Student: The target is a YgjP-like metallopeptidase domain-containing protein from the Patescibacteria group.

Target sequence: MRLALYRDGRVVLTLPFFVSYRRGRTFLESKRDWIREKTKDLVSRPENILHRGSKKEYRDSRKSARQLIEERLKYFQQFYAVTWKRVSIRNQKTRWGSCSRTGSLSFNYRLLLLPPHLRDYIVVHEMCHLKELNHSRRFWALVAKTFPDYKELRRELKPL

Starting minibinder sequence: MSKEIKFPFPLPKKGGERPIVSIIYKSSDEEKLKKIKSKEKEFKKIAEKYGASFDPSSPKPTENPGFFPDLLEFLQDFIEIFAKALQ

Predicted starting complex, target first:
Amino acid sequence: MRLALYRDGRVVLTLPFFVSYRRGRTFLESKRDWIREKTKDLVSRPENILHRGSKKEYRDSRKSARQLIEERLKYFQQFYAVTWKRVSIRNQKTRWGSCSRTGSLSFNYRLLLLPPHLRDYIVVHEMCHLKELNHSRRFWALVAKTFPDYKELRRELKPL
Amino acid sequence: MSKEIKFPFPLPKKGGERPIVSIIYKSSDEEKLKKIKSKEKEFKKIAEKYGASFDPSSPKPTENPGFFPDLLEFLQDFIEIFAKALQ
Repeated sequence: MRLALYRDGRVVLTLPFFVSYRRGRTFLESKRDWIREKTKDLVSRPENILHRGSKKEYRDSRKSARQLIEERLKYFQQFYAVTWKRVSIRNQKTRWGSCSRTGSLSFNYRLLLLPPHLRDYIVVHEMCHLKELNHSRRFWALVAKTFPDYKELRRELKPL
Repeated sequence: MSKEIKFPFPLPKKGGERPIVSIIYKSSDEEKLKKIKSKEKEFKKIAEKYGASFDPSSPKPTENPGFFPDLLEFLQDFIEIFAKALQ
């Protein structure tokens, strides 16, 4: 009996000629933690979160997303001493946030669905663009003041 | 010669591709294959319990927004019906 899980979410169970309930159940139970770990990764991956939702979910969630993001911006503002022109909440399926040359910040409403450490990293990343537009050494030095482990956080946000 | 039964359970679309739970049984015993096929209603009921569609001829997308049912429990329920059919 063989169980395969693929990165695209396909699950294939191959049964032998002689299948008993006892042997099948024993095999699947021996794979319990492996199945949970692999399927948990597929469900919680940030790129999978970006592809979720509807226009109705976006409209219903904008106020809550704005409130949370502005609260986190105010919290981190005390460390970076920056100001921004405005905050926009977006429904893009390709990016988590952005910063314009004029100091306007944009954030995906789906930040509500991320773990707090990834959400805070994105907020800080866009705040640092208010001082450094490019991903220069100076930019990463600013991010590292809050997230010295930013290289790991970048990896968590990238697809496999 | 051996024949193959494939039970595709298409799930809601995710990340541009539709995930499929596929259970594959290959046998040269046509009586066993017939017994398994006679359980179509029971396999369909399990698929519906976990929010998946069941279509032995071709997979069709479900519009259910749920992601993967409890995969372990789904596979255990399927194996139970499968094993009883082969008794």

Tutor: All structures and binding effects described here are computed predictions, not laboratory measurements.

Student: What does the binder swap Leu72Met do?

Tutor: It is predicted to be neutral, so the starting design remains our reference. Leu72, in the binder's second helix, rests against target Leu28 and Arg32. Flexible methionine also reaches target Glu29 and Ile35, with no evident benefit.

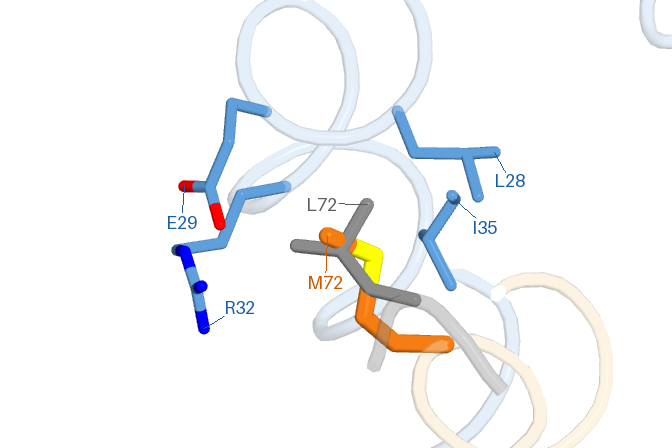
Leu72Met, with the old side chain gray, the new one orange, and target Leu28, Glu29, Arg32 and Ile35 blue. Dashes in these pictures mark polar contacts in a single prediction; the text counts only contacts that most of the models share.

Student: And the mutant Ser27Thr/Leu71Ala?

Tutor: Predicted affinity decreases. In the reference, binder Ser27 touches target Phe17, and binder Leu71 meets target Val11 and Ile35. The mutant cannot be placed reliably. Shortening the leucine may remove useful hydrophobic packing, but neither swap is isolated.

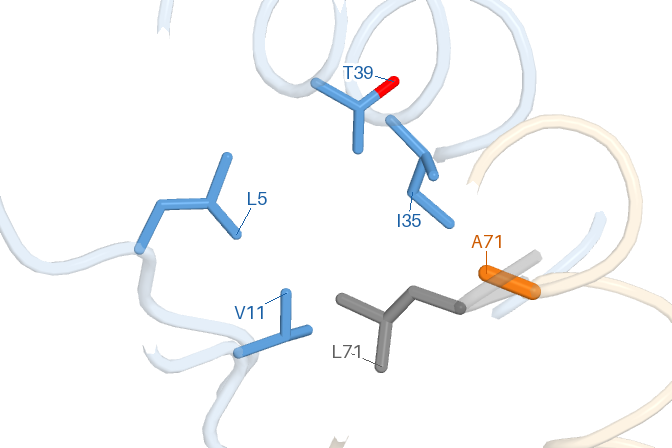
Leu71Ala beside target Leu5, Val11, Ile35 and Thr39.

Student: How about Glu80Met, in the second helix?

Tutor: It is predicted to bind about as well as the reference. Both side chains lie against target Tyr21, which suggests that this contact needs no charge.

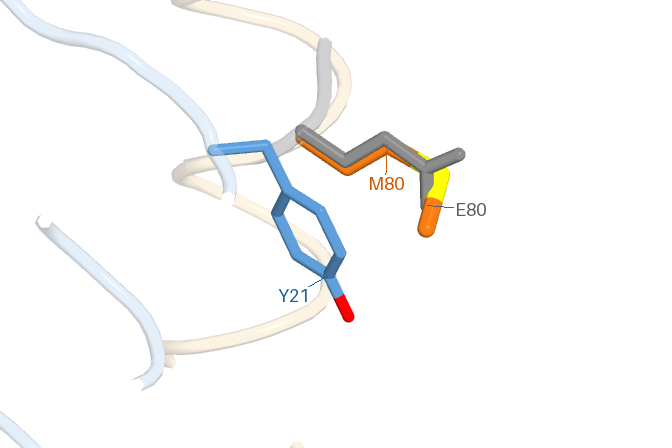
Glu80Met beside target Tyr21, with the old binder overlaid on the new pose.

Student: What about Ser27Tyr, in the binder's second strand?

Tutor: Predicted affinity hardly changes. Tyrosine only grazes target Phe17, which serine rested against. Binder Ile24 and Lys26 gain contact with target Thr14, and Lys26 forms a backbone hydrogen bond with target Leu15, perhaps compensating.

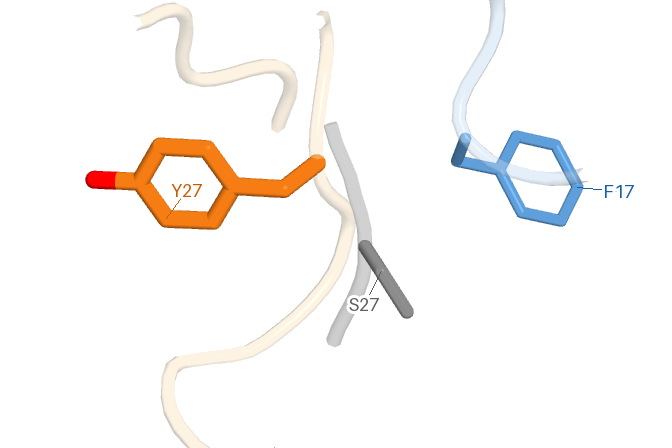
Ser27Tyr beside target Phe17.

Student: And Ala83Tyr?

Tutor: This helix swap is predicted to be neutral. Tyrosine keeps alanine's contacts with target Ser20 and Tyr21, touches target Val19, and hydrogen-bonds to the target backbone at Pro16 and Val19. Losses may offset this: binder Tyr25 gives up its hydrogen bond to target Phe17, and binder Ile79 leaves target Leu13 and Leu15.

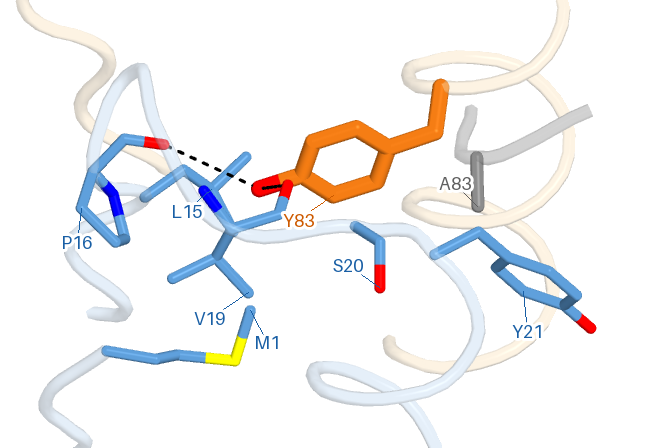
Ala83Tyr among target Pro16, Val19, Ser20 and Tyr21.

Student: What happens with Val21Asp?

Tutor: It is predicted to destabilize the complex. Binder Val21 sits against target Val11, where the two proteins pair their strands, and the mutant has no dependable binding geometry. Burying a charge against that nonpolar side chain is probably costly, and aspartate also suits strands poorly.

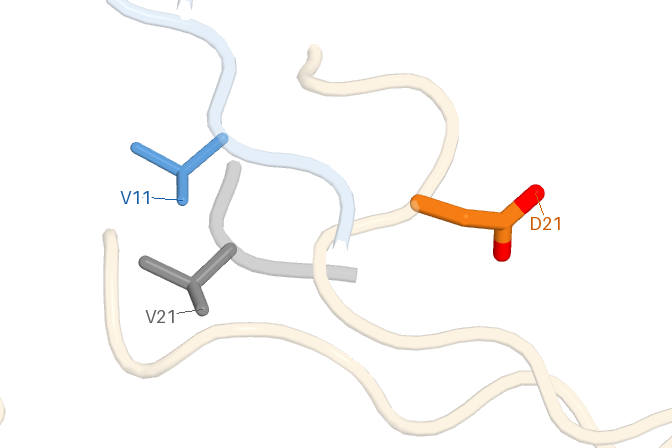
Val21Asp beside target Val11, with the mutant overlaid on the earlier pose.

Student: How does Leu75Arg/Ala83Tyr fare?

Tutor: It is predicted to bind worse. In the reference, binder Leu75 touches target Leu28, and binder Ala83 meets target Ser20 and Tyr21, but the mutant's placement is too uncertain to assign contacts. Since Ala83Tyr alone is tolerated, suspicion falls on putting charged arginine at a hydrophobic contact.

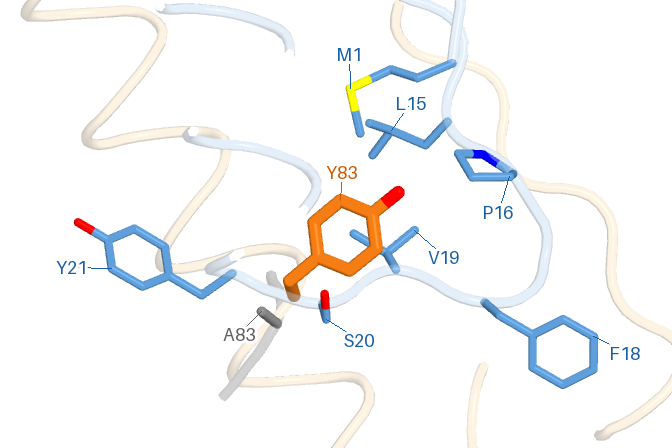
Ala83Tyr near target Val19, Ser20 and Tyr21, with the mutant overlaid on the earlier pose.

Student: What about Gln76His?

Tutor: Predicted affinity stays level. Histidine keeps this helix position's contact with target Leu28, reaches target Arg25 and hydrogen-bonds to target Glu29. That bond may do little more than replace bonds to water.

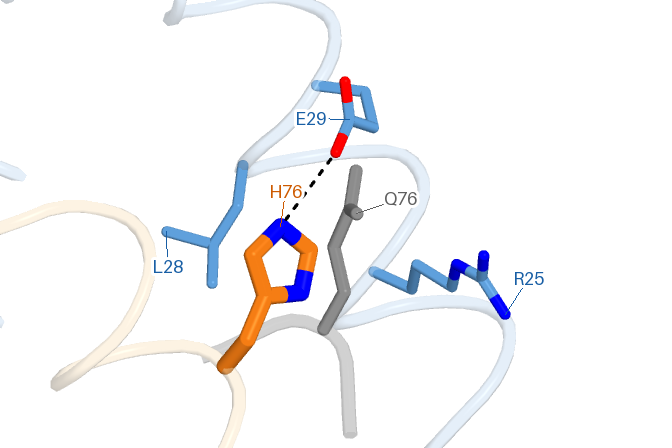
Gln76His beside target Arg25, Leu28 and Glu29.

Student: And Leu72Phe/Ala83Gly?

Tutor: The pair is predicted to be neutral. Phenylalanine extends leucine's reach from target Leu28 and Arg32 to Glu29 and Ile35, while glycine loses target Ser20 and only brushes Tyr21. The effects could cancel, or both could be small.

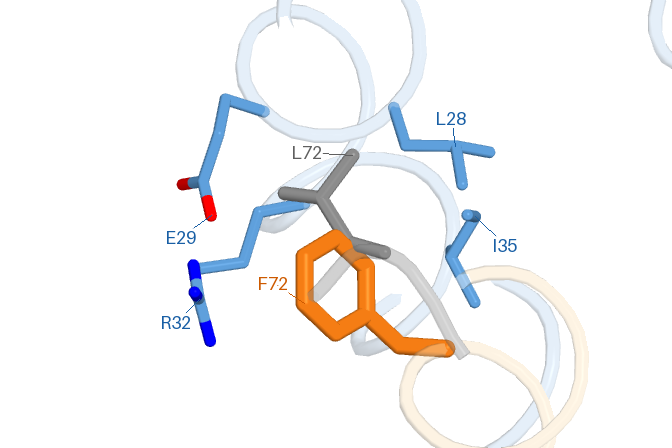
Leu72Phe beside target Leu28, Glu29, Arg32 and Ile35.

Student: What does Lys26Tyr do?

Tutor: It is predicted to bind much like the reference, still the starting design. This strand position trades a glancing contact with target Phe17 for packing against target Thr14, apparently to little effect.

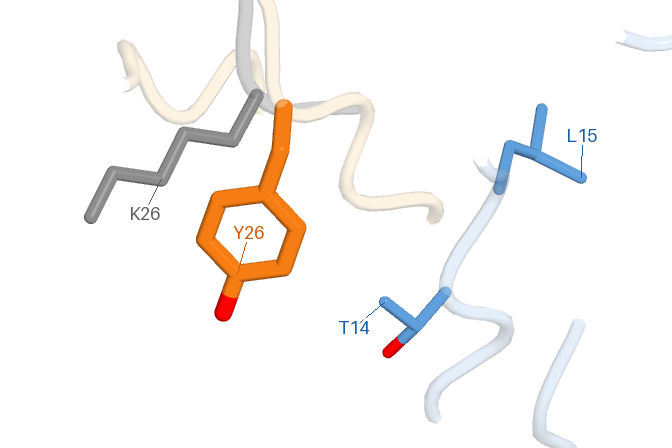
Lys26Tyr beside target Thr14 and Leu15, with the old binder overlaid on the new pose.

Student: How about Pro19Phe/Gln76Ile?

Tutor: Predicted affinity increases greatly, and this mutant becomes the reference. Binder Pro19, in a loop, has no lasting target contact, whereas phenylalanine settles against target Val11 and Thr39. Isoleucine keeps glutamine's contact with target Leu28 and adds Tyr21, Arg25 and Glu29. Binder Ile20 also gains a backbone hydrogen bond with target Gly9.

Broader nonpolar packing and longer strand pairing plausibly outweigh the drawbacks: binder Phe67 and Leu71 lose target Val43 and Ile35, respectively, and binder Glu73 approaches the like-charged target Glu29. Neither swap can take the credit alone.

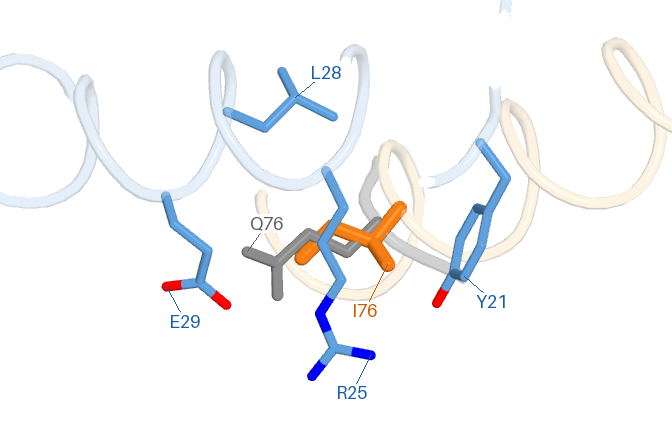
Gln76Ile among target Tyr21, Arg25, Leu28 and Glu29.

Student: What does Glu17Gln do on that background?

Tutor: It is predicted to stabilize the complex and is carried forward. The loop glutamate simply rests against target Asn48. Glutamine hydrogen-bonds to that residue and to the backbone of target Asp8, and touches target Leu42. Its amide can donate hydrogen bonds, unlike a carboxylate, which probably explains the gain despite some packing lost elsewhere.

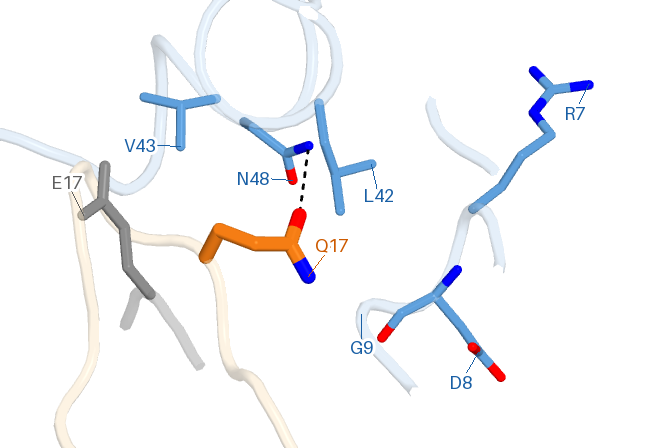
Glu17Gln near target Asp8, Leu42 and Asn48.

Student: And Gly15Glu, in the same loop?

Tutor: That is predicted to be deleterious. Glycine skims target Val43, Asn48 and Arg52, while glutamate finds no stable partner, and binder Gln17 loses its bond to target Asp8. Glycine's small size or flexibility may help position the loop.

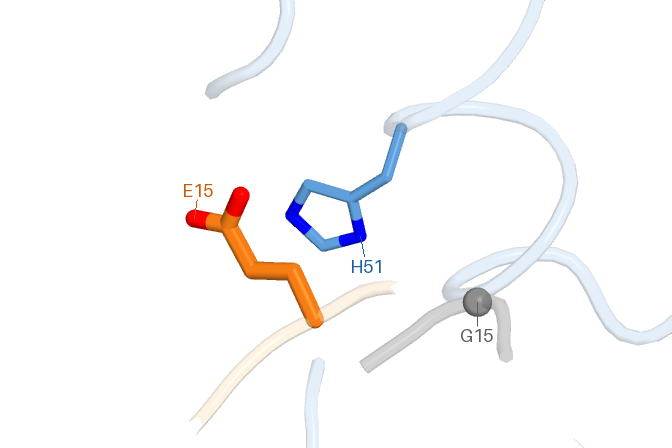
Gly15Glu near target His51, with the old binder overlaid on the new pose.

Student: What about Phe19Arg?

Tutor: Predicted affinity decreases. In the current reference, binder Phe19 nestles among target Gly9, Thr39, Leu42 and Val43. Arginine retains only Gly9 and brings its positive charge near target Arg45, while binder Gln17 and Ile20 lose hydrogen bonds to target Asn48 and Gly9. Lost packing and repulsion probably both contribute.

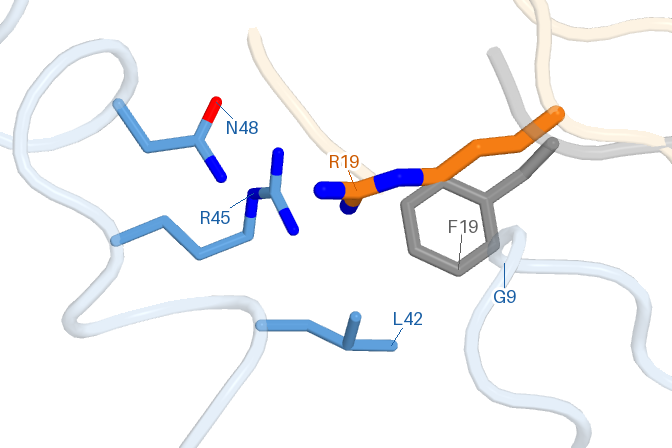
Phe19Arg near target Gly9, Leu42 and Arg45, with the old binder overlaid on the new pose.

Student: How does Leu75Gln fare?

Tutor: It is predicted to bind far worse. Leucine bridges target Leu13 and Leu28, but glutamine keeps only Leu28. The binder shifts, its Ile79 leaving target Met1 and its Ala83 leaving target Val19. This suggests that position 75 needs a hydrophobic side chain, consistent with the earlier Leu75Arg/Ala83Tyr mutant.

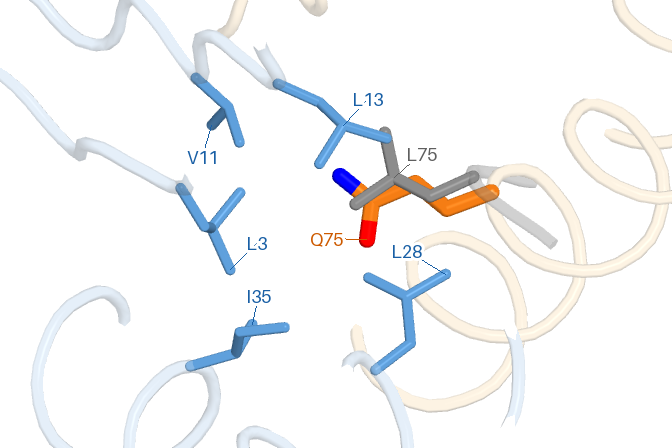
Leu75Gln among target Leu3, Val11, Leu13, Leu28 and Ile35.

Student: And Thr62Val?

Tutor: This swap is predicted to be beneficial and joins the reference. Neither residue at this loop position keeps in contact with the target. Binder Ser27 regains its contact with target Phe17, but the contacts do not really explain the improvement.

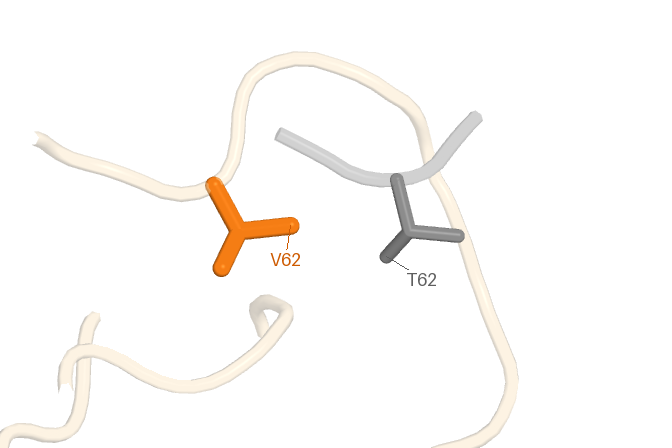
Thr62Val, with the old binder overlaid on the new pose and no target residue close enough to draw.

Student: What happens with Ile79Val?

Tutor: Predicted affinity is essentially unchanged, so isoleucine stays. The shorter valine still reaches from the helix to target Met1, Tyr21 and Gly24 but loses Leu13 and Leu28, suggesting some latitude in size here.

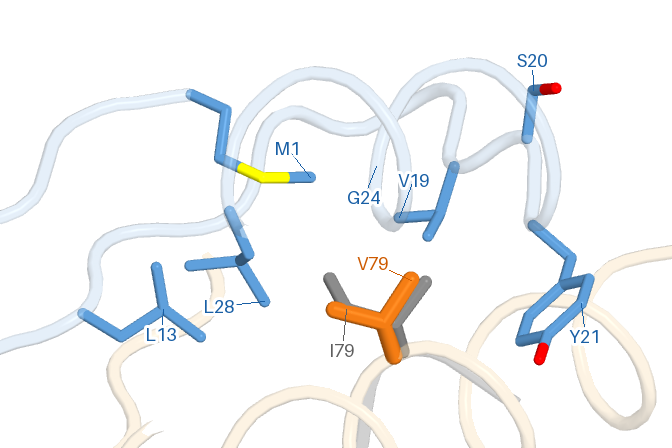
Ile79Val among target Met1, Leu13, Tyr21, Gly24 and Leu28.

Student: What about Ile23Leu?

Tutor: It is predicted to be neutral and is not kept. Isoleucine on this strand touches target Leu13 and Leu15, and leucine only Leu13. Their similar hydrophobic character may be enough.

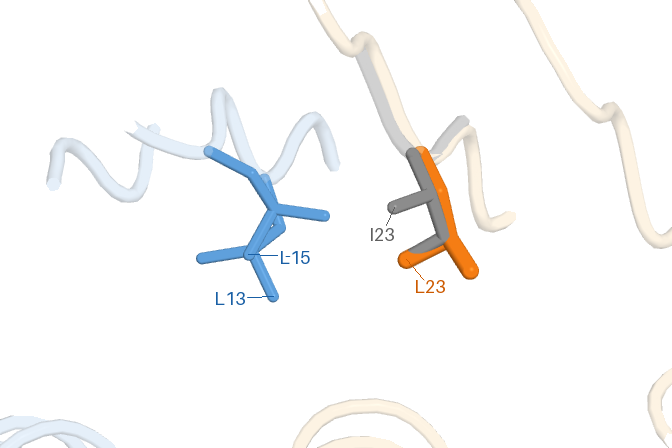
Ile23Leu beside target Leu13 and Leu15.

Student: Which design is best overall?

Tutor: The one carrying Glu17Gln/Pro19Phe/Thr62Val/Gln76Ile. It is predicted to bind far better than the start, with a confidently modelled interface.

Its sequence: MSKEIKFPFPLPKKGGQRFIVSIIYKSSDEEKLKKIKSKEKEFKKIAEKYGASFDPSSPKPVENPGFFPDLLEFLIDFIEIFAKALQ

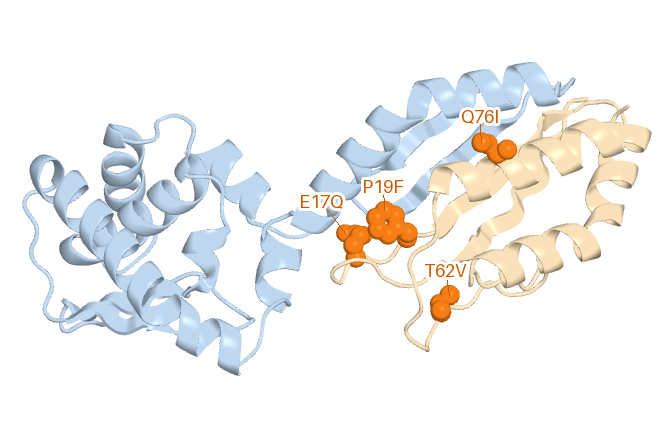
The final complex, with the target pale blue, the binder pale orange, and the side chains changed by Glu17Gln/Pro19Phe/Thr62Val/Gln76Ile as orange spheres.

Student: So what does this target want from a binder?

Tutor: The predictions favor a paired strand supported by a hydrophobic helix face and a close-fitting loop. Binder Ile20, Ser22 and Ile24 form backbone hydrogen bonds along target Gly9, Val11, Leu13 and Leu15, while nonpolar side chains at binder positions 21 and 23 cover that strand.

On the binder helix, they favor leucine at 75, against target Leu13 and Leu28, with aliphatic neighbors at 71, 76 and 79. In the binder loop, they favor phenylalanine at 19 against target Thr39 and Leu42, a neutral amide at 17 for target Asp8 and Asn48, and glycine at 15. Valine at 62 is preferred for unclear reasons.

They argue against charge at binder positions 15, 19 and 21, against polar residues at 75, and tentatively against shortening Leu71. Extra contacts at binder positions 26, 72 and 83 bring no predicted gain, so touching more of the target is not enough by itself.